The target is a toxin of the RelE/ParE family, part of a type II toxin-antitoxin system in Thermococcus. Its binding site spreads across several strands and their adjoining loops, where aromatic and aliphatic side chains lie among acidic and basic ones.

Target sequence: MSYELILSGKSEKALKKAPPEDRKRIVSALFKLKENPWAMQYKKLRGYPFYRVRVGDWRIIYTVDDEARIVYVVRLGKREGVYDSL

The starting design is a minibinder of 71 residues with four helices: QSNPFAAGFAYLMLKADGDFASLSPEVRERIVRRYEAMSPEERAEVRRRYEEMRREEPGFYERLWRASEEQ

This is the structural model for those sequences.
């Protein structure tokens, strides 16, 4: 049985602003998460109950409640800045 | 395996960010049921961890985003 996928308000806004080609790839990834979030090439964020998958230069950050069959997408967005400094 | 902290965090984040109202009644009920099925002790611990995580609110989402950049 597939999951119910919920986009946070900020995630929804980011998706609407995404270039059409990026949006298609992100939507495809969201469908895969809805189908089975554990089949994706995810990474768990250390210290948080969140996971991350990459879609090109974009990332989808989400959490999963397996019992309720819910995937909650907390944020999605492009890699922070071309000039991201650490 | 079920993780009550993930369910509790989802509930608390949805309420805090105002996203809860946009959910269908059926989805909202599933989320609420999961949270309400937790023991009072579990809910208190989830809230405590959530509050600790959010204590530095101006930087919470930035820290989350930076954590997502680590390989």
């Amino acid at each position: 049985m597939s999951y119910e996928l919920i986009l946070s308000g900020k995630s929804e806004k980011a998706l609407k602003k995404a270039p059409p080609e990026d949006r298609k790839r992100i939507v495809s990834a969201l469908f895969k998460l809805k189908e089975n979030p554990w089949a994706m090439q995810y990474k768990k964020l250390r210290g948080y109950p969140f996971y991350r998958v990459r879609v090109g230069d974009w990332r989808i950050i989400y959490t999963v409640d397996d019992e309720a069959r819910i995937v909650y997408v907390v944020r999605l967005g492009k890699r922070e800045g071309v000039y991201d400094s650490l | 395996q079920s993780n009550p902290f993930a369910a509790g965090f989802a509930y608390l984040m949805l309420k805090a960010d105002g996203d809860f109202a946009s959910l269908s009644p059926e989805v909202r009920e599933r989320i609420v049921r999961r949270y309400e099925a937790m023991s009072p002790e579990e809910r208190a611990e989830v809230r405590r961890r959530y509050e600790e995580m959010r204590r530095e609110e101006p930087g919470f989402y930035e820290r989350l985003w930076r954590a997502s950049e680590e390989q």

All structures and outcomes here come from computation, so each change in binding is a prediction rather than a measurement.

At the start, binder helix 1 rests against target P49, F50, Y72 and V74. On helix 2, binder R34 forms salt bridges with target D65 and E67, while helix 4 covers a stretch that includes target L45, Y48, I61 and G77. Each mutant is made from the best design so far and compared with it, and its mutations are carried forward only if it comes out ahead.

A7V with E69Q leaves predicted binding about the same. On helix 4, binder E69 has a salt bridge to target R59 but also sits near the like charge of target E80. Glutamine gives up both and hydrogen bonds to the backbone of target R79, which may be an even trade. Binder position 7 only grazes target D65 with either side chain.

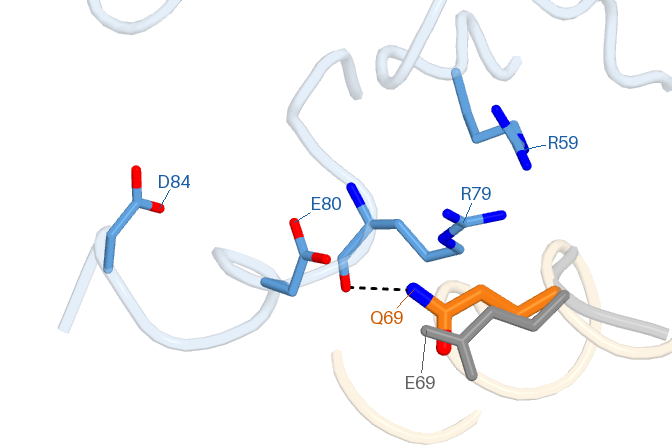
E69Q near target R59, R79 and E80, with the old side chain in gray, the new one in orange and target residues in blue. These views use one predicted model apiece and draw its polar contacts as dashes; the text counts only contacts that most of the models share.

Q1F, D19L and R63Y together come out level in the prediction. In a binder loop, L19 lies against target Y72 but cannot make the aspartate's hydrogen bonds to that tyrosine and the backbone of target G9. Binder Y63 adds packing on target Y48, perhaps in compensation, while F1 finds no lasting partner.

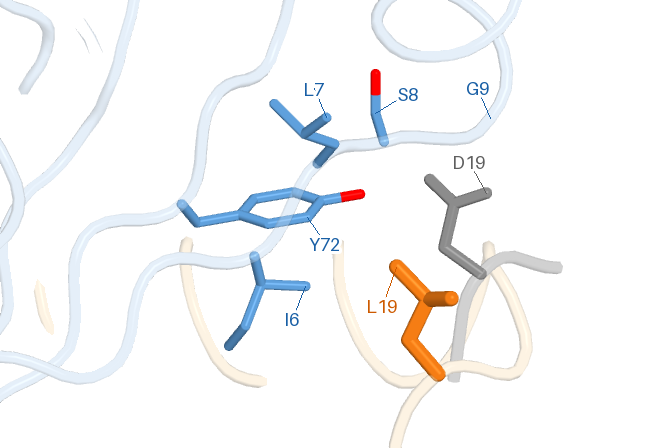
D19L beside target S8, G9 and Y72.

R34E with E70R is disfavored by the calculation. The mutant cannot be placed reliably on the target, so its contacts are unknown. Binder R34 had paired with target D65 and E67, and a glutamate would plausibly be repelled there, although a contribution from E70R cannot be excluded.

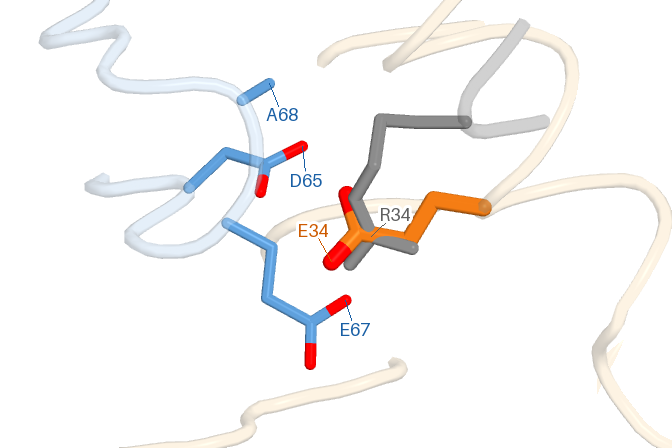
R34E with target D65, E67 and A68.

R63L alone makes no appreciable difference to the prediction. Arginine and leucine both merely brush target Y48 from helix 4, suggesting that this position is too peripheral for its charge to matter much.

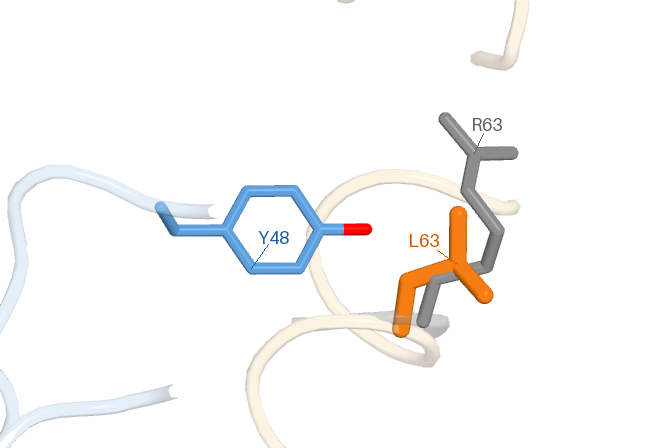
R63L next to target Y48.

The mutant carrying M13I, D19H and Y61E gives a predicted loss. It alters binder M13, which lay on target F50 and V74, binder D19, which bonded to target G9 and Y72, and binder Y61, which leaned on target R75. No dependable bound arrangement emerges, and the loss cannot be assigned to any one mutation.

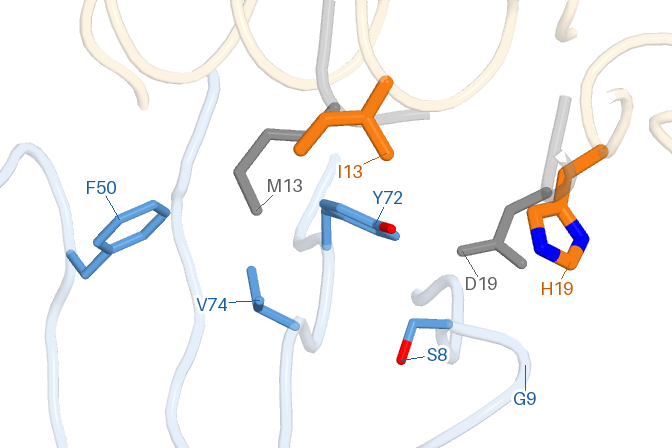
D19H and M13I, laid onto the earlier design's pose, near target G9, F50, Y72 and V74.

R34K comes out behind in the prediction. Lysine keeps the positive charge, yet the binder's placement again becomes uncertain. Charge alone therefore seems insufficient: arginine's broad guanidinium group can donate hydrogen bonds in several directions, and may span target D65 and E67 as a single amino group cannot.

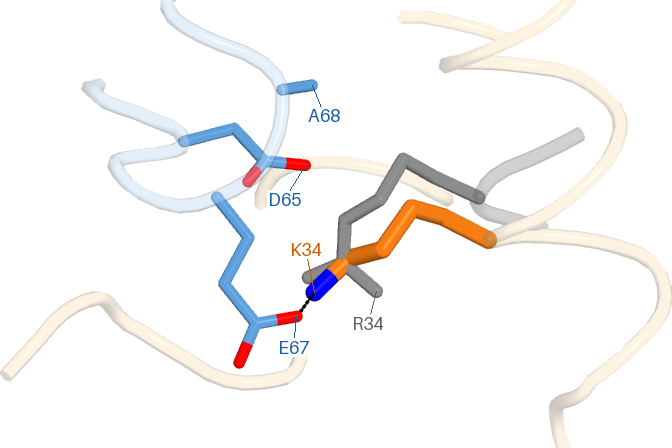
R34K with target D65, E67 and A68.

For A6R with E70M, the calculation shows essentially no change. From helix 1, binder R6 reaches a salt bridge with target D66 and hydrogen bonds to target Y51 and the V64 backbone, while binder M70 only skims target K43. Binder R30 and W65 lose contacts elsewhere, which may cancel any benefit. Exposed polar groups must also shed water to pair up, so new bonds need not bring a net gain.

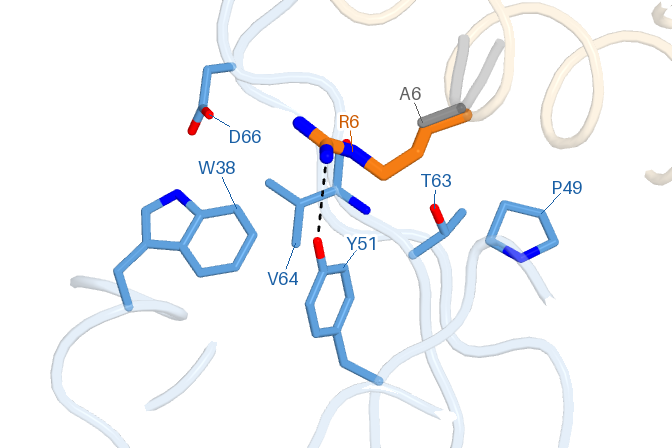
A6R among target Y51, V64 and D66.

Y61F is favored by the calculation and becomes the best design so far. On helix 4, the tyrosine packed only against target R75, whereas phenylalanine also meets target F50, I61 and V74. Removing the hydroxyl probably lets the ring settle into this hydrophobic patch without burying an unpaired polar group.

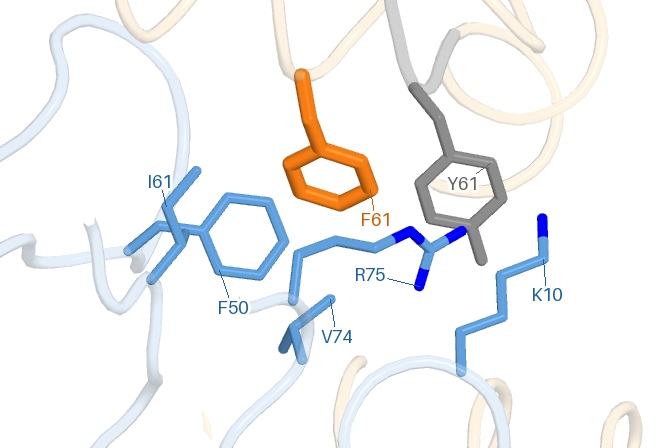
Y61F with target F50, I61, V74 and R75.

N3S with R49L brings a predicted gain, and both mutations are kept. Near the binder's N terminus, S3 forms a hydrogen bond from its backbone to that of target V64. On helix 3, position 49 exchanges arginine's contacts with target G47 and Y48 for leucine packing on target P49 and F50, a good chemical match for those nonpolar rings. The whole binder also shifts, so the credit may belong to either mutation or to the new seating they produce together.

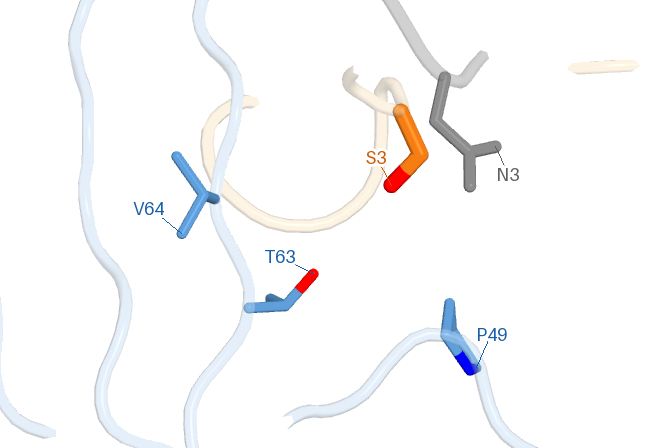
N3S near target P49, T63 and V64.

W65Y is neutral in the prediction. On helix 4, tryptophan lay against target I61, R75 and G77. Tyrosine instead contacts target R59 and R79, hydrogen bonding to the former, so one set of interactions appears to substitute for another.

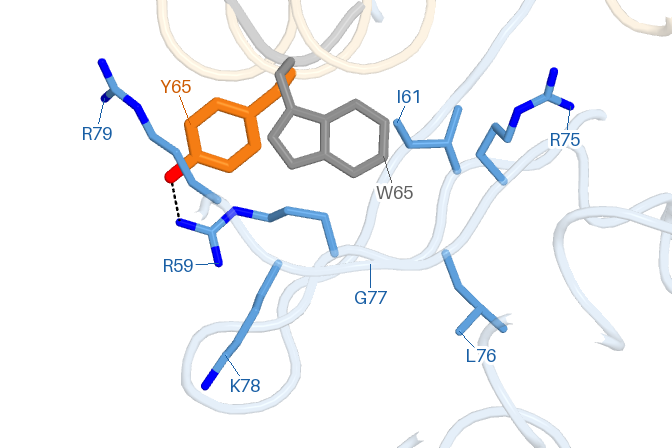
W65Y amid target R59, I61, R75, G77 and R79.

Combining F9V, L23Y and I31F produces a large predicted loss. Binder F9, on helix 1, sat against target F50, T63 and Y72, but the short valine hardly reaches the surface. The enlarged binder residues Y23 and F31 both touch target I6, the binder moves, and the backbone bond between binder S3 and target V64 disappears. Lost aromatic packing is a likely contributor, though the added bulk could matter too.

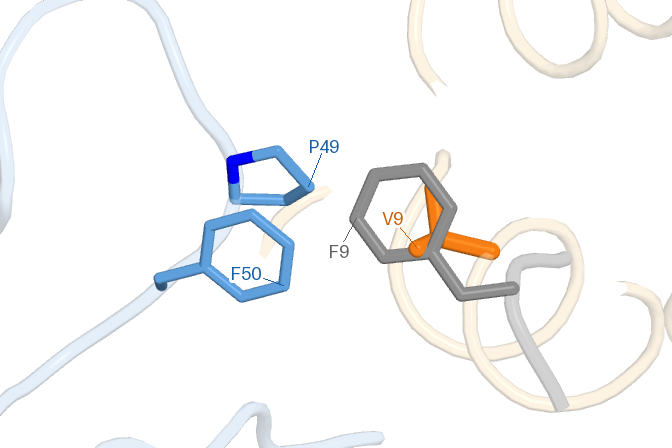
F9V near target P49 and F50, with the old binder laid onto the new pose.

With E69V, predicted binding holds steady. Binder E69 by now forms a salt bridge with target R79, and valine makes no stable contact in its place. As the earlier mutant containing E69Q suggested, a charge pair here seems dispensable.

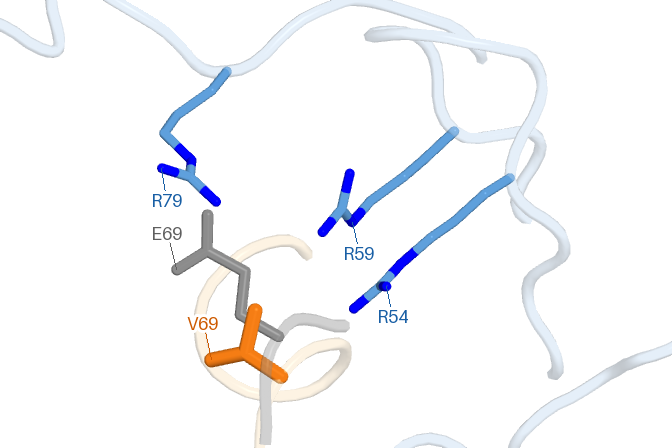
E69V near target R54, R59 and R79.

The calculation disfavors F9I. Isoleucine retains the contact with target Y72 but loses those with target F50 and T63. Because this mutation stands alone, it is better evidence that hydrophobicity is not enough at binder position 9, where the reach and flat face of the ring appear to be needed.

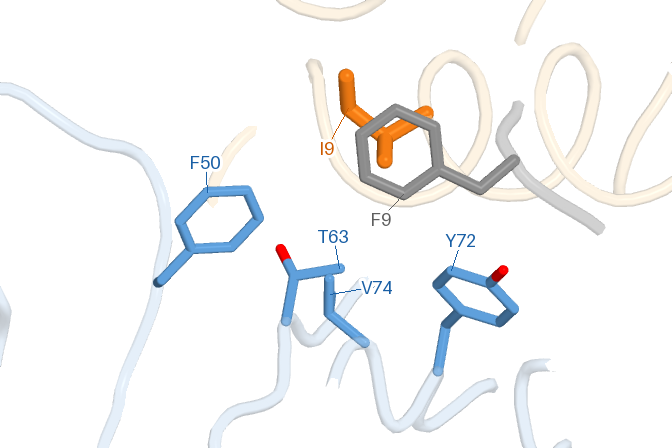
F9I with target F50, T63 and Y72.

M13Q, A16T and E52R together come out ahead in the prediction, and all are carried forward. On helix 1, methionine simply packed against target Y72. Glutamine preserves that contact while its amide hydrogen bonds to the tyrosine and to the backbone of target L7. Binder T16 and R52 have no persistent target contacts, making Q13 the most direct explanation, although it is not tested alone. Charge pairs also rearrange: binder E57 gains a salt bridge to target R75 as binder E56 loses one to target K10.

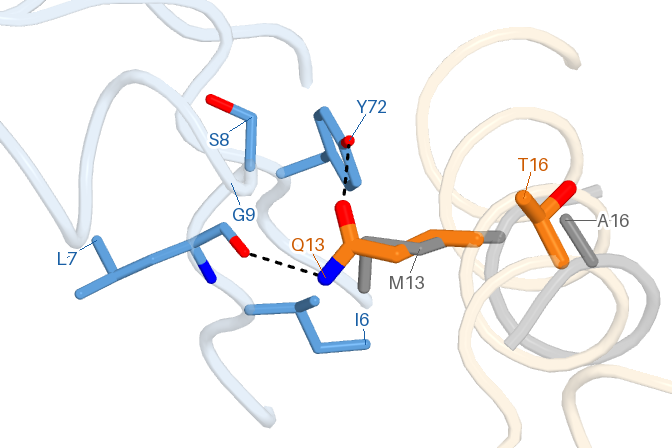
M13Q and A16T near target L7, S8 and Y72.

A7V, this time by itself, yields a predicted loss. Both side chains contact target D65, but with valine, binder A6 leaves target I70, binder F9 leaves target T63, and binder Q13 loses its bond to target L7. The branched side chain may nudge helix 1 out of place. Its apparent harmlessness alongside E69Q could reflect the starting pose, in which position 7 scarcely met the target.

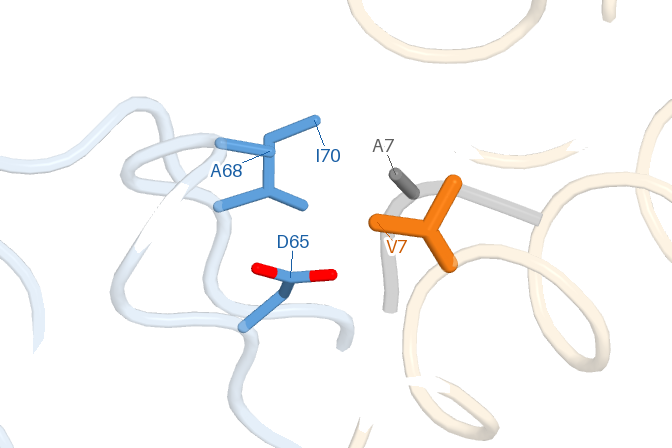
A7V beside target D65, A68 and I70.

A10L, S68F and E69K as a group fall far behind in the prediction. Binder L10 now reaches target I6 and Y72, and binder K69 has no regular partner. On helix 4, F68 spreads over a wider area than serine, including target K43, F50 and I61, but the backbone hydrogen bond to target R52 is gone. Binder Q13 also loses its bond to target L7. The larger residues may be gaining contact at the expense of a precise fit, though their effects cannot be separated.

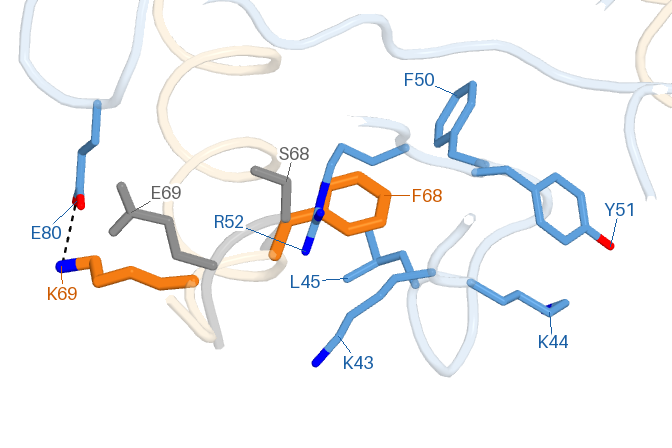
S68F and E69K with target K43, L45, F50, R52 and E80.

Pairing F9I with W65L is strongly disfavored by the calculation. Binder I9 again holds only target Y72, while binder L65 keeps target R59 and R79 but lets go of G77 and K78. The predicted loss is larger than that from F9I in the previous design, hinting that trimming helices 1 and 4 at once compounds the cost.

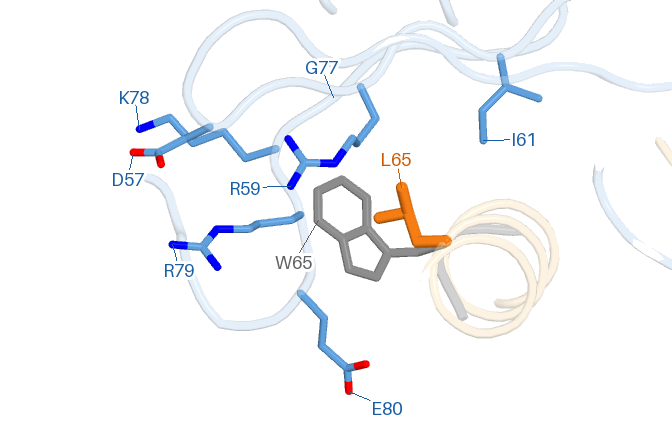
W65L near target R59, G77, K78 and R79.

F9I with S68A gives a large predicted loss. Binder I9 shows the same reduced packing as before, yet binder A68 retains serine's contact with target L45 and the backbone bond to target R52, losing only the packing on that arginine. These local changes do not fully explain the size of the drop. The bond from binder Q13 to target L7 also breaks, so F9I may cost more now that Q13 is present.

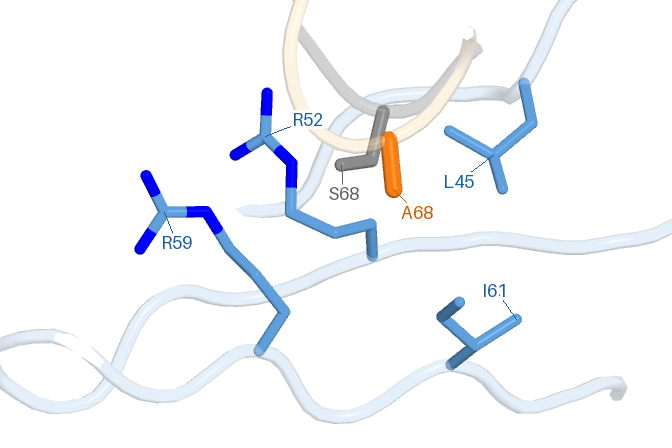
S68A beside target L45 and R52.

W65L on its own ties with the best design so far in the prediction and is not kept. Leucine still lies along target R59 and R79, and the tryptophan's extra reach to target G77 and K78 seems to add little. This points to F9I as the main liability when the two were paired, although W65 may matter more once F9 is gone.

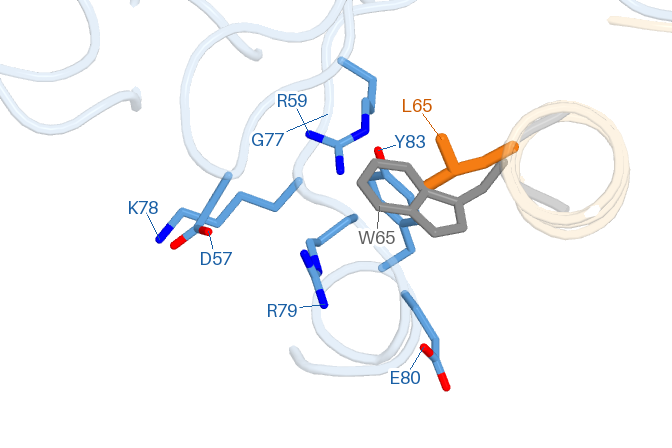
W65L with target R59, G77, K78 and R79.

The best design overall carries N3S, M13Q, A16T, R49L, E52R and Y61F. It comes out far ahead of the start in the prediction, and its interface is modelled with confidence.

Final sequence: QSSPFAAGFAYLQLKTDGDFASLSPEVRERIVRRYEAMSPEERAEVRRLYERMRREEPGFFERLWRASEEQ

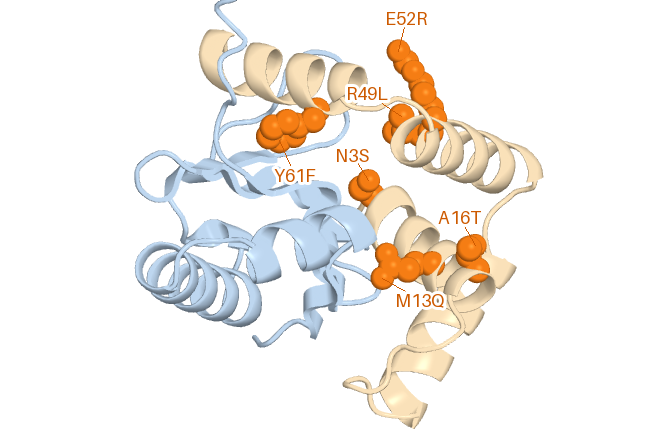
The final complex, with the target in pale blue, the binder in pale orange and side chains that differ from the start as orange spheres.

Against this target, the predictions favor a binder that covers the nonpolar surface around target F50 and secures it with well-placed polar groups. The clearest preferences are phenylalanine at binder position 9, across target F50, T63 and Y72, arginine at 34, between target D65 and E67, and phenylalanine over tyrosine at 61, which ends up against target R75 and G77. Leucine at binder position 49, on target P49 and F50, and glutamine at 13, bonded to target L7 and Y72, also belong to favored mutants, though each arrived with other mutations.

Small residues appear to suit binder positions 7 and 68, where the helices run close to the target, whereas positions 63, 65 and 69 tolerate the single substitutions tried. The predictions argue against shrinking binder F9, replacing binder R34 even with lysine, or adding bulk that wins new contacts while displacing hydrogen bonds to target L7 and R52.